User: The target is a transcriptional antiterminator from Brochothrix: MILPIDAQMIIDESEDRERTAEVVAHTLALMSVQAIVPTEIQVVVLTNHLNEMVKRARLSEKMMTIDPSMFSDVSSESLALATEVVQMIGNLPEDELYLLSIHFETAKYN

The starting binder is a nanobody (VHH): EVQLVESGGGLVQPGGSLRLSCAASGFPIILLNMSWVRQAPGKGLEWIGRISYYGSITYNPSLKSLVTISRDNSKNTLYLQMNSLRAEDTATYYCATEYNNSPDFLDANYWGQGTTVTVSS

Folding the sequences together gives this model.
């Protein structure tokens, strides 16, 4: 419900403040539906990653290539969550989902 | 709470090589931006290089030919390979991590305790 101070600061200082806030709120809601409860540091790190994804989408920038085989142990639930967030943001290559999914997978084991 | 523990320091002769390790716990390093930083006796902090969470590596230009940064995400460990060591490379070497993206400033949130490298004949 209430964001950690450091996560709120990332949003407040974002070049894409309103969009990042929207994406962060939606992502946390999706996690809550799946009973995934992130720690405060997990929320802060996730918020930074989401802010950078929003920026990459706006600027049409690409990340370095991701090797999907490194993510074979990530659960289908975490991959599906990440896919939904990538699609919500838009204008991102699908391979953005892989690193994002680690945030959800890590938080599942809290 | 992220904890970082450096290891691999010690005494090495000039021209030698050494690999330092930074073992992380409490958070997967694949999601973190991480840096190597050193401090020679009586001097300020010197940034060595950084690996971003998405795998991009940047080096201090003055050290680029001497060092290689790598990580092994399955071991949650960051590495610094140093070659052709000189007496001026004597320092305490730290790994550090940040979770906000401030690429022009080293604003690390967590630091290791450091490992000491002594280059002496």
């Amino acid at each position: 419900m209430i964001l950690p101070i450091d996560a709120q600061m990332i949003i407040d200082e974002s070049e894409d403040r309103e969009r990042t806030a929207e994406v962060v709120a939606h992502t946390l809601a999706l996690m809550s539906v799946q009973a995934i409860v992130p720690t405060e540091i997990q929320v802060v790190v996730l918020t930074n990653h989401l802010n950078e994804m929003v920026k990459r989408a706006r600027l049409s920038e690409k990340m370095m290539t991701i090797d999907p085989s490194m993510f074979s142990d990530v659960s289908s639930e975490s991959l599906a969550l990440a896919t939904e967030v990538v699609q919500m943001i838009g204008n991102l290559p699908e391979d953005e989902l892989y690193l994002l999914s680690i945030h959800f997978e890590t938080a599942k084991y809290n | 709470e992220v904890q970082l523990v450096e290891s691999g320091g010690g005494l090495v002769q000039p021209g030698g090589s050494l690999r330092l390790s930074c073992a992380a716990s409490g958070f997967p390093i694949i999601l973190l931006n991480m840096s190597w930083v050193r401090q020679a006796p009586g001097k300020g902090l010197e940034w060595i290089g950084r690996i971003s969470y998405y795998g991009s590596i940047t080096y201090n230009p003055s050290l680029k030919s001497l060092v290689t940064i790598s990580r092994d995400n399955s071991k949650n460990t960051l590495y610094l390979q140093m070659n052709s060591l000189r007496a001026e490379d004597t320092a305490t070497y730290y790994c550090a991590t940040e979770y906000n993206n401030s690429p022009d400033f080293l604003d690390a949130n967590y630091w290791g305790q450091g490992t000491t490298v002594t280059v002496s004949s």

Where does it sit on the target?

Model: It lies against a largely helical surface. In the binder's CDR1, Phe27 rests on target Ile41, Gln42 and Val45, while Pro28, Ile30 and Leu31 cover target Phe71, Leu99, Ile102, His103 and Thr106. CDR2 reaches target His49, Glu52 and Arg56, and CDR3 runs along the target from Ile41 to Glu52. Numbering is sequential along each chain and follows no antibody scheme. Every structure and outcome here is computed, and none is measured.

User: What does F27N do?

Model: Predicted binding is far weaker. Binder Phe27 lays its ring across target Ile41, Gln42 and Val45, and with asparagine there the nanobody cannot be placed reliably. A small polar amide is probably a poor cover for this mostly nonpolar patch.

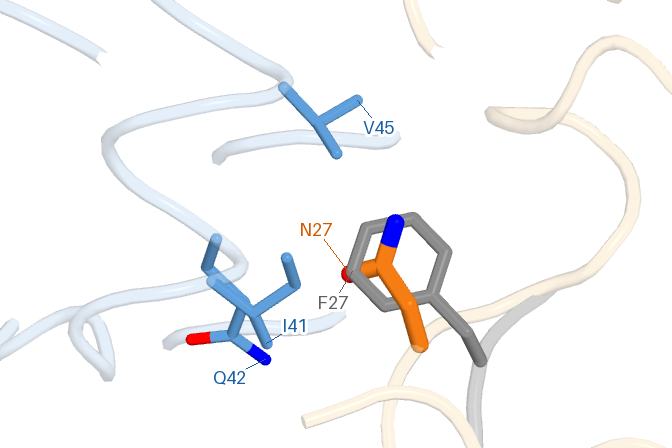
F27N is shown with target Ile41, Gln42 and Val45, with the old side chain gray, the new one orange and target residues blue. The close-ups each come from a single predicted structure, whose polar contacts are dashed; a bond that most other predictions lack is treated as absent in the text.

User: How about P28I/Y53S?

Model: This candidate underperforms in silico. Binder Ile28 touches target Thr106 as proline does, but Ser53 only grazes target Leu99, giving up tyrosine's contacts with His49, Glu52 and Arg56. Binder Tyr54 picks up target Arg56 and Leu99, while binder Phe27 leaves its patch. Either replacement could be responsible.

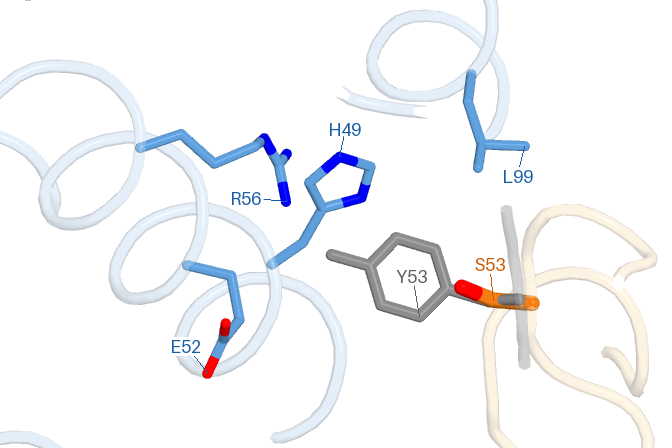
Y53S is shown with target His49, Glu52, Arg56 and Leu99.

User: And L31K?

Model: The predicted effect is strongly negative. Binder Leu31 nestles against target Ile102 and His103, whereas the lysine candidate has no dependable binding geometry. Burying a charge where leucine sits is likely to be costly.

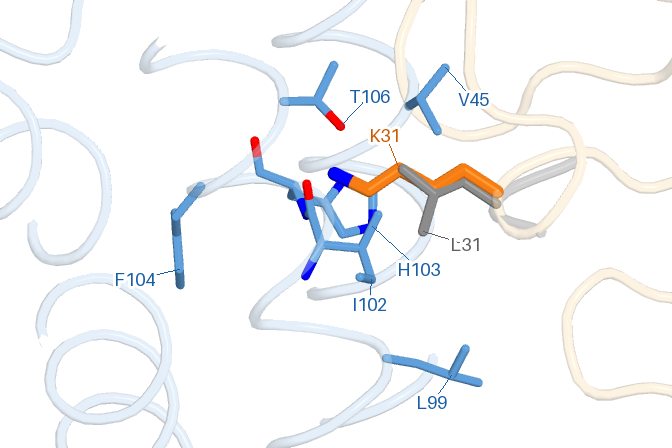
L31K is overlaid on the parent's pose, with target Val45, Leu99, Ile102, His103, Phe104 and Thr106.

User: What happens with F27Y?

Model: Predicted binding is about unchanged, so the starting design remains the parent sequence. Binder Tyr27 keeps target Gln42 and Val45 but loses Ile41, and binder Asn100 gains a contact with target Ile10. Set beside asparagine, this suggests that the ring matters and an added hydroxyl is tolerated.

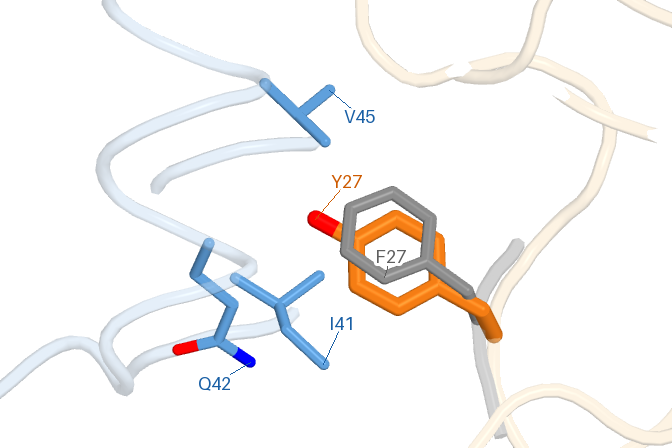
F27Y appears beside target Ile41, Gln42 and Val45.

User: What about N101G, in CDR3?

Model: It outperforms the parent sequence in silico and is carried forward. Binder Asn101 hydrogen-bonds to target Glu52, while Gly101 merely brushes target Asn48, so the contacts do not explain the gain. Glycine may let the loop relax, and a hydrogen bond can be worth little when its partners must shed water to form it.

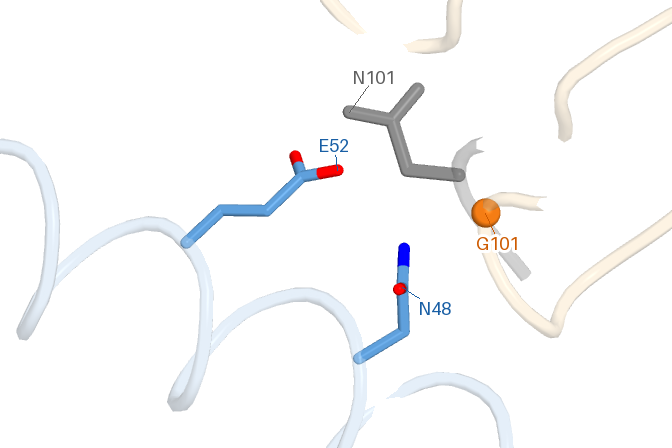
N101G is shown with target Asn48 and Glu52.

User: How does Y54F fare on that parent?

Model: It is far inferior by the score. In the binder's CDR2, both tyrosine and phenylalanine lean on target Met63. The only chemical difference is the hydroxyl, which therefore seems important, though the contacts do not reveal why.

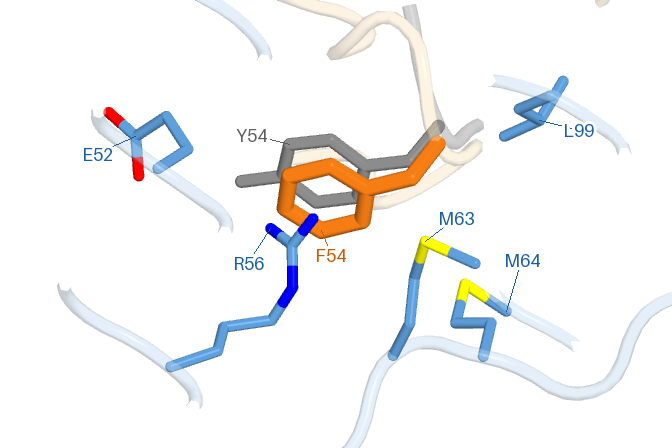
Y54F appears among target Glu52, Arg56, Met63, Met64 and Leu99.

User: And S52N/Y53R?

Model: Predicted binding is much weaker. In the parent sequence, binder Ser52 has no consistent partner, while Tyr53 lies against target His49 and Glu52 and hydrogen-bonds to the latter. The candidate yields no trustworthy complex. Arginine might seem a natural partner for glutamate, but it lacks tyrosine's ring; with both replacements present, the cause stays open.

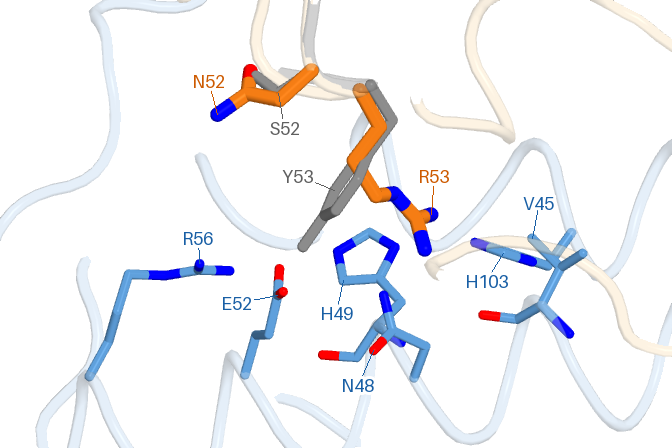
S52N/Y53R is overlaid on the parent's pose, with target Val45, Asn48, His49, Glu52, Arg56 and His103.

User: What does P28L do?

Model: It underperforms by a wide margin in silico. Binder Pro28 sits against target Thr106, but leucine only skims that residue and Ile102. Binder Phe27 loses its patch, and new contacts from binder Leu32 to target Val45 and binder Tyr99 to target Ile10 and Asn48 do not compensate. Phe27 also disengages in the candidate containing P28I, so proline's rigid backbone may hold CDR1 in shape.

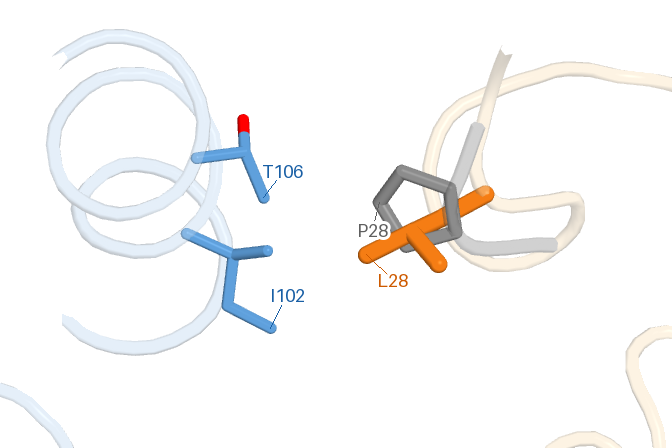
P28L is shown with target Ile102 and Thr106.

User: How about T58S/G101N?

Model: The predicted effect is negative. Binder position 58, in CDR2, makes no lasting contact as either threonine or serine. The restored Asn101 trades glycine's light touch on target Asn48 for a backbone hydrogen bond, and also bonds to target Glu52. The added bonds bring no net gain, although this pair cannot separate the replacements.

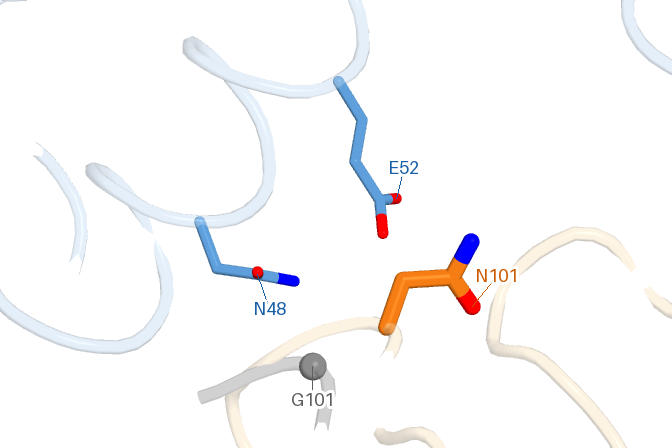
G101N appears beside target Asn48 and Glu52.

User: What happens with Y99L/Y110V?

Model: This candidate is superior by the score and becomes the parent sequence, with Gly101 retained. In CDR3, binder Tyr99 spans target Ile41, Val44 and Val45, whereas leucine meets only Val45. Binder Tyr110 touches target Ile41, and valine has no regular partner. The lost contacts do not explain the improvement. Smaller nonpolar side chains may fit more easily beside this helix, but neither replacement can take the credit alone.

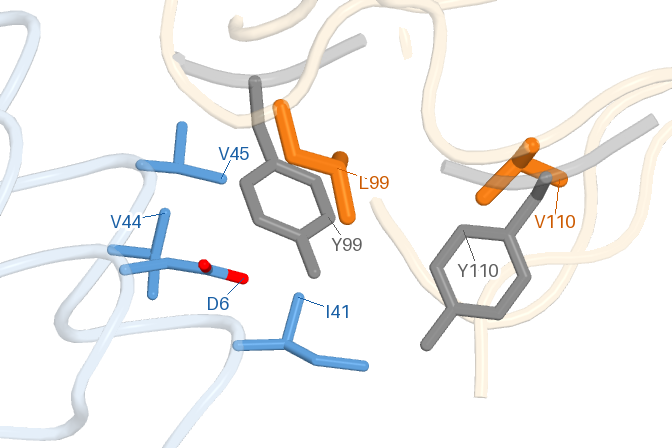
Y99L/Y110V is shown with target Asp6, Ile41, Val44 and Val45.

User: And Y53R by itself?

Model: Predicted binding is far weaker. Binder Tyr53 rests against target His49 and Glu52 and hydrogen-bonds to Glu52 and Arg56; with arginine, no convincing arrangement emerges. This replacement is thus damaging without S52N. Losing the ring and bringing a positive charge near target Arg56 are both plausible reasons.

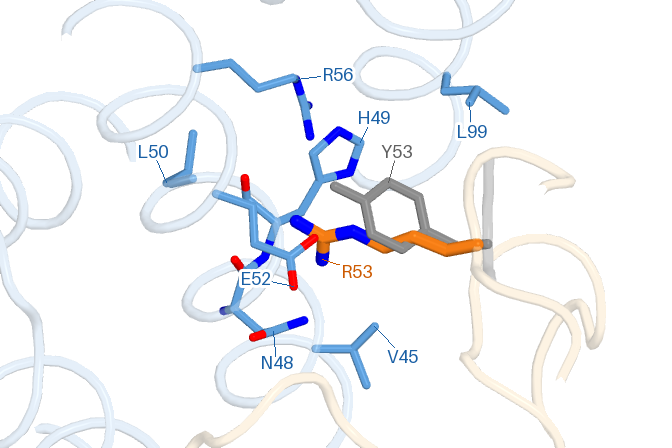
Y53R is overlaid on the parent's pose, with target Val45, Asn48, His49, Leu50, Glu52, Arg56 and Leu99.

User: What about G101Y?

Model: It underperforms heavily in silico. Despite its size, binder Tyr101 only grazes target Asn48 and Glu52, hardly more than glycine does. Binder Asn100 gains contact with target Asn48, but binder Tyr53 loses its hydrogen bond to target Arg56. The bulk may disturb the neighbouring polar contacts.

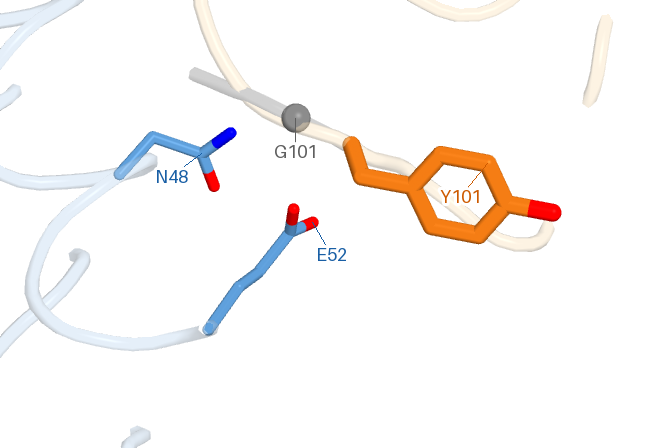
G101Y is shown with target Asn48 and Glu52.

User: How does Y53K/L99I fare?

Model: The predicted effect is large and negative. In the parent sequence, binder Tyr53 engages target His49, Glu52 and Arg56, and binder Leu99 touches target Val45; the candidate's placement is too uncertain to assign contacts. Lysine may share arginine's problem, but a cost from isoleucine's different branching cannot be excluded.

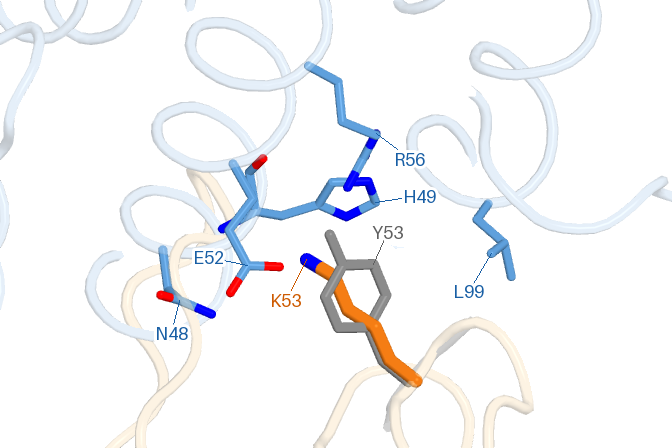
Y53K is overlaid on the parent's pose, with target Asn48, His49, Glu52, Arg56 and Leu99.

User: And L31I/G101A?

Model: It is far inferior by the score. Binder Ile31 keeps leucine's contacts with target Ile102 and His103, and Ala101 forms a backbone hydrogen bond to target Asn48. Binder Ile30 and Leu32 also gain target Ile102 and Val45, respectively. Nothing in these contacts accounts for the drop, which could reflect altered shape at 31, reduced flexibility at 101, or both.

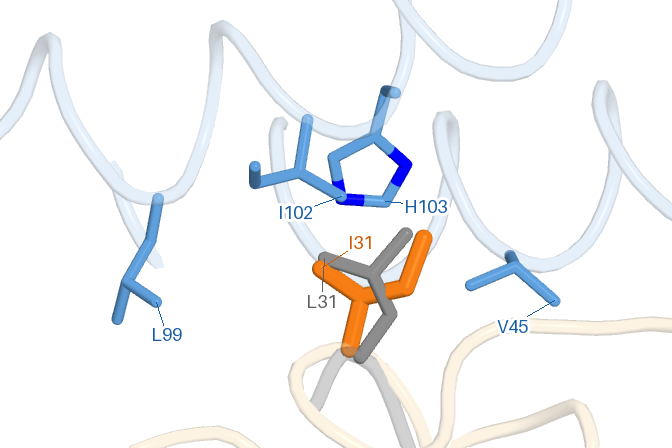
L31I appears among target Val45, Leu99, Ile102 and His103.

User: What does Y53F do?

Model: Predicted binding is weaker. Binder Phe53 still lies against target His49 and Glu52, but loses the hydrogen bonds to Glu52 and Arg56. Binder Tyr54 now bonds to target Arg56 and touches target Leu99, without making up the difference. The loss is milder than with arginine, suggesting that ring and hydroxyl both contribute.

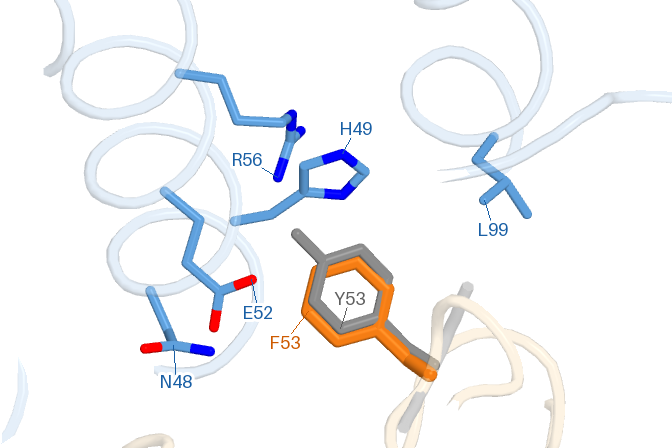
Y53F is shown with target Asn48, His49, Glu52, Arg56 and Leu99.

User: What about G101N by itself?

Model: It underperforms the parent sequence in silico. Binder Asn101 presses against target Glu52 and hydrogen-bonds to it, where glycine only brushes target Asn48. The preference for glycine therefore holds alongside Y99L/Y110V and without T58S, perhaps because backbone freedom outweighs that bond.

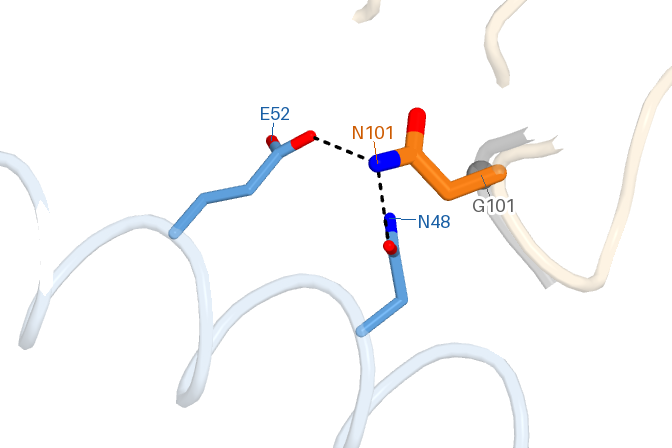
G101N is shown with target Asn48 and Glu52.

User: Which design comes out best overall?

Model: The one carrying N101G/Y99L/Y110V, which is far superior to the start by the score and has a confidently predicted interface. Its sequence is: EVQLVESGGGLVQPGGSLRLSCAASGFPIILLNMSWVRQAPGKGLEWIGRISYYGSITYNPSLKSLVTISRDNSKNTLYLQMNSLRAEDTATYYCATELNGSPDFLDANVWGQGTTVTVSS

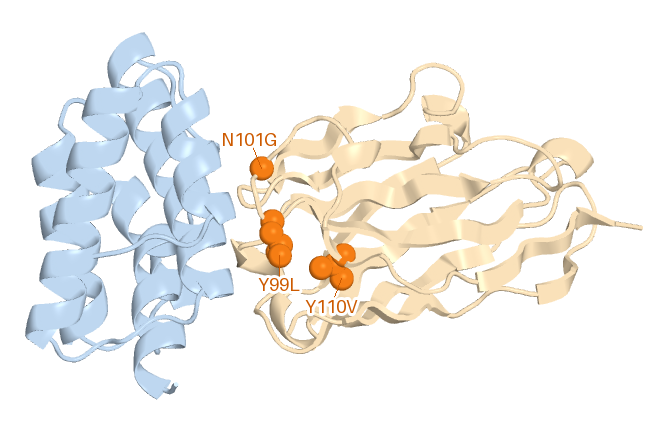
The whole complex is shown with the target pale blue, the binder pale orange and the side chains that differ from the start as orange spheres.

User: What does this target want from a binder?

Model: The predictions favor a nonpolar CDR1 beside a precisely placed polar contact in CDR2. In CDR1, that means an aromatic ring at binder 27 over target Gln42 and Val45, proline at 28 against target Thr106, and leucine at 31 against target Ile102 and His103. Binder Ile30 covers target Phe71 and Leu99, while framework Val2 and CDR3 Asn100 touch target Ile41 and Ile10, respectively, though no replacement tests these positions.

In CDR2, they favor tyrosine at binder 53, with a ring for target His49 and a hydroxyl for Glu52 and Arg56, and tyrosine over phenylalanine at 54, beside target Met63. In CDR3, they favor glycine at binder 101, and leucine at 99 paired with valine at 110.

The binder changes they disfavor are a small polar residue at 27, loss of proline at 28, a positive charge at 31 or 53, removal of either CDR2 tyrosine hydroxyl, and a larger side chain at 101, even one that adds a hydrogen bond.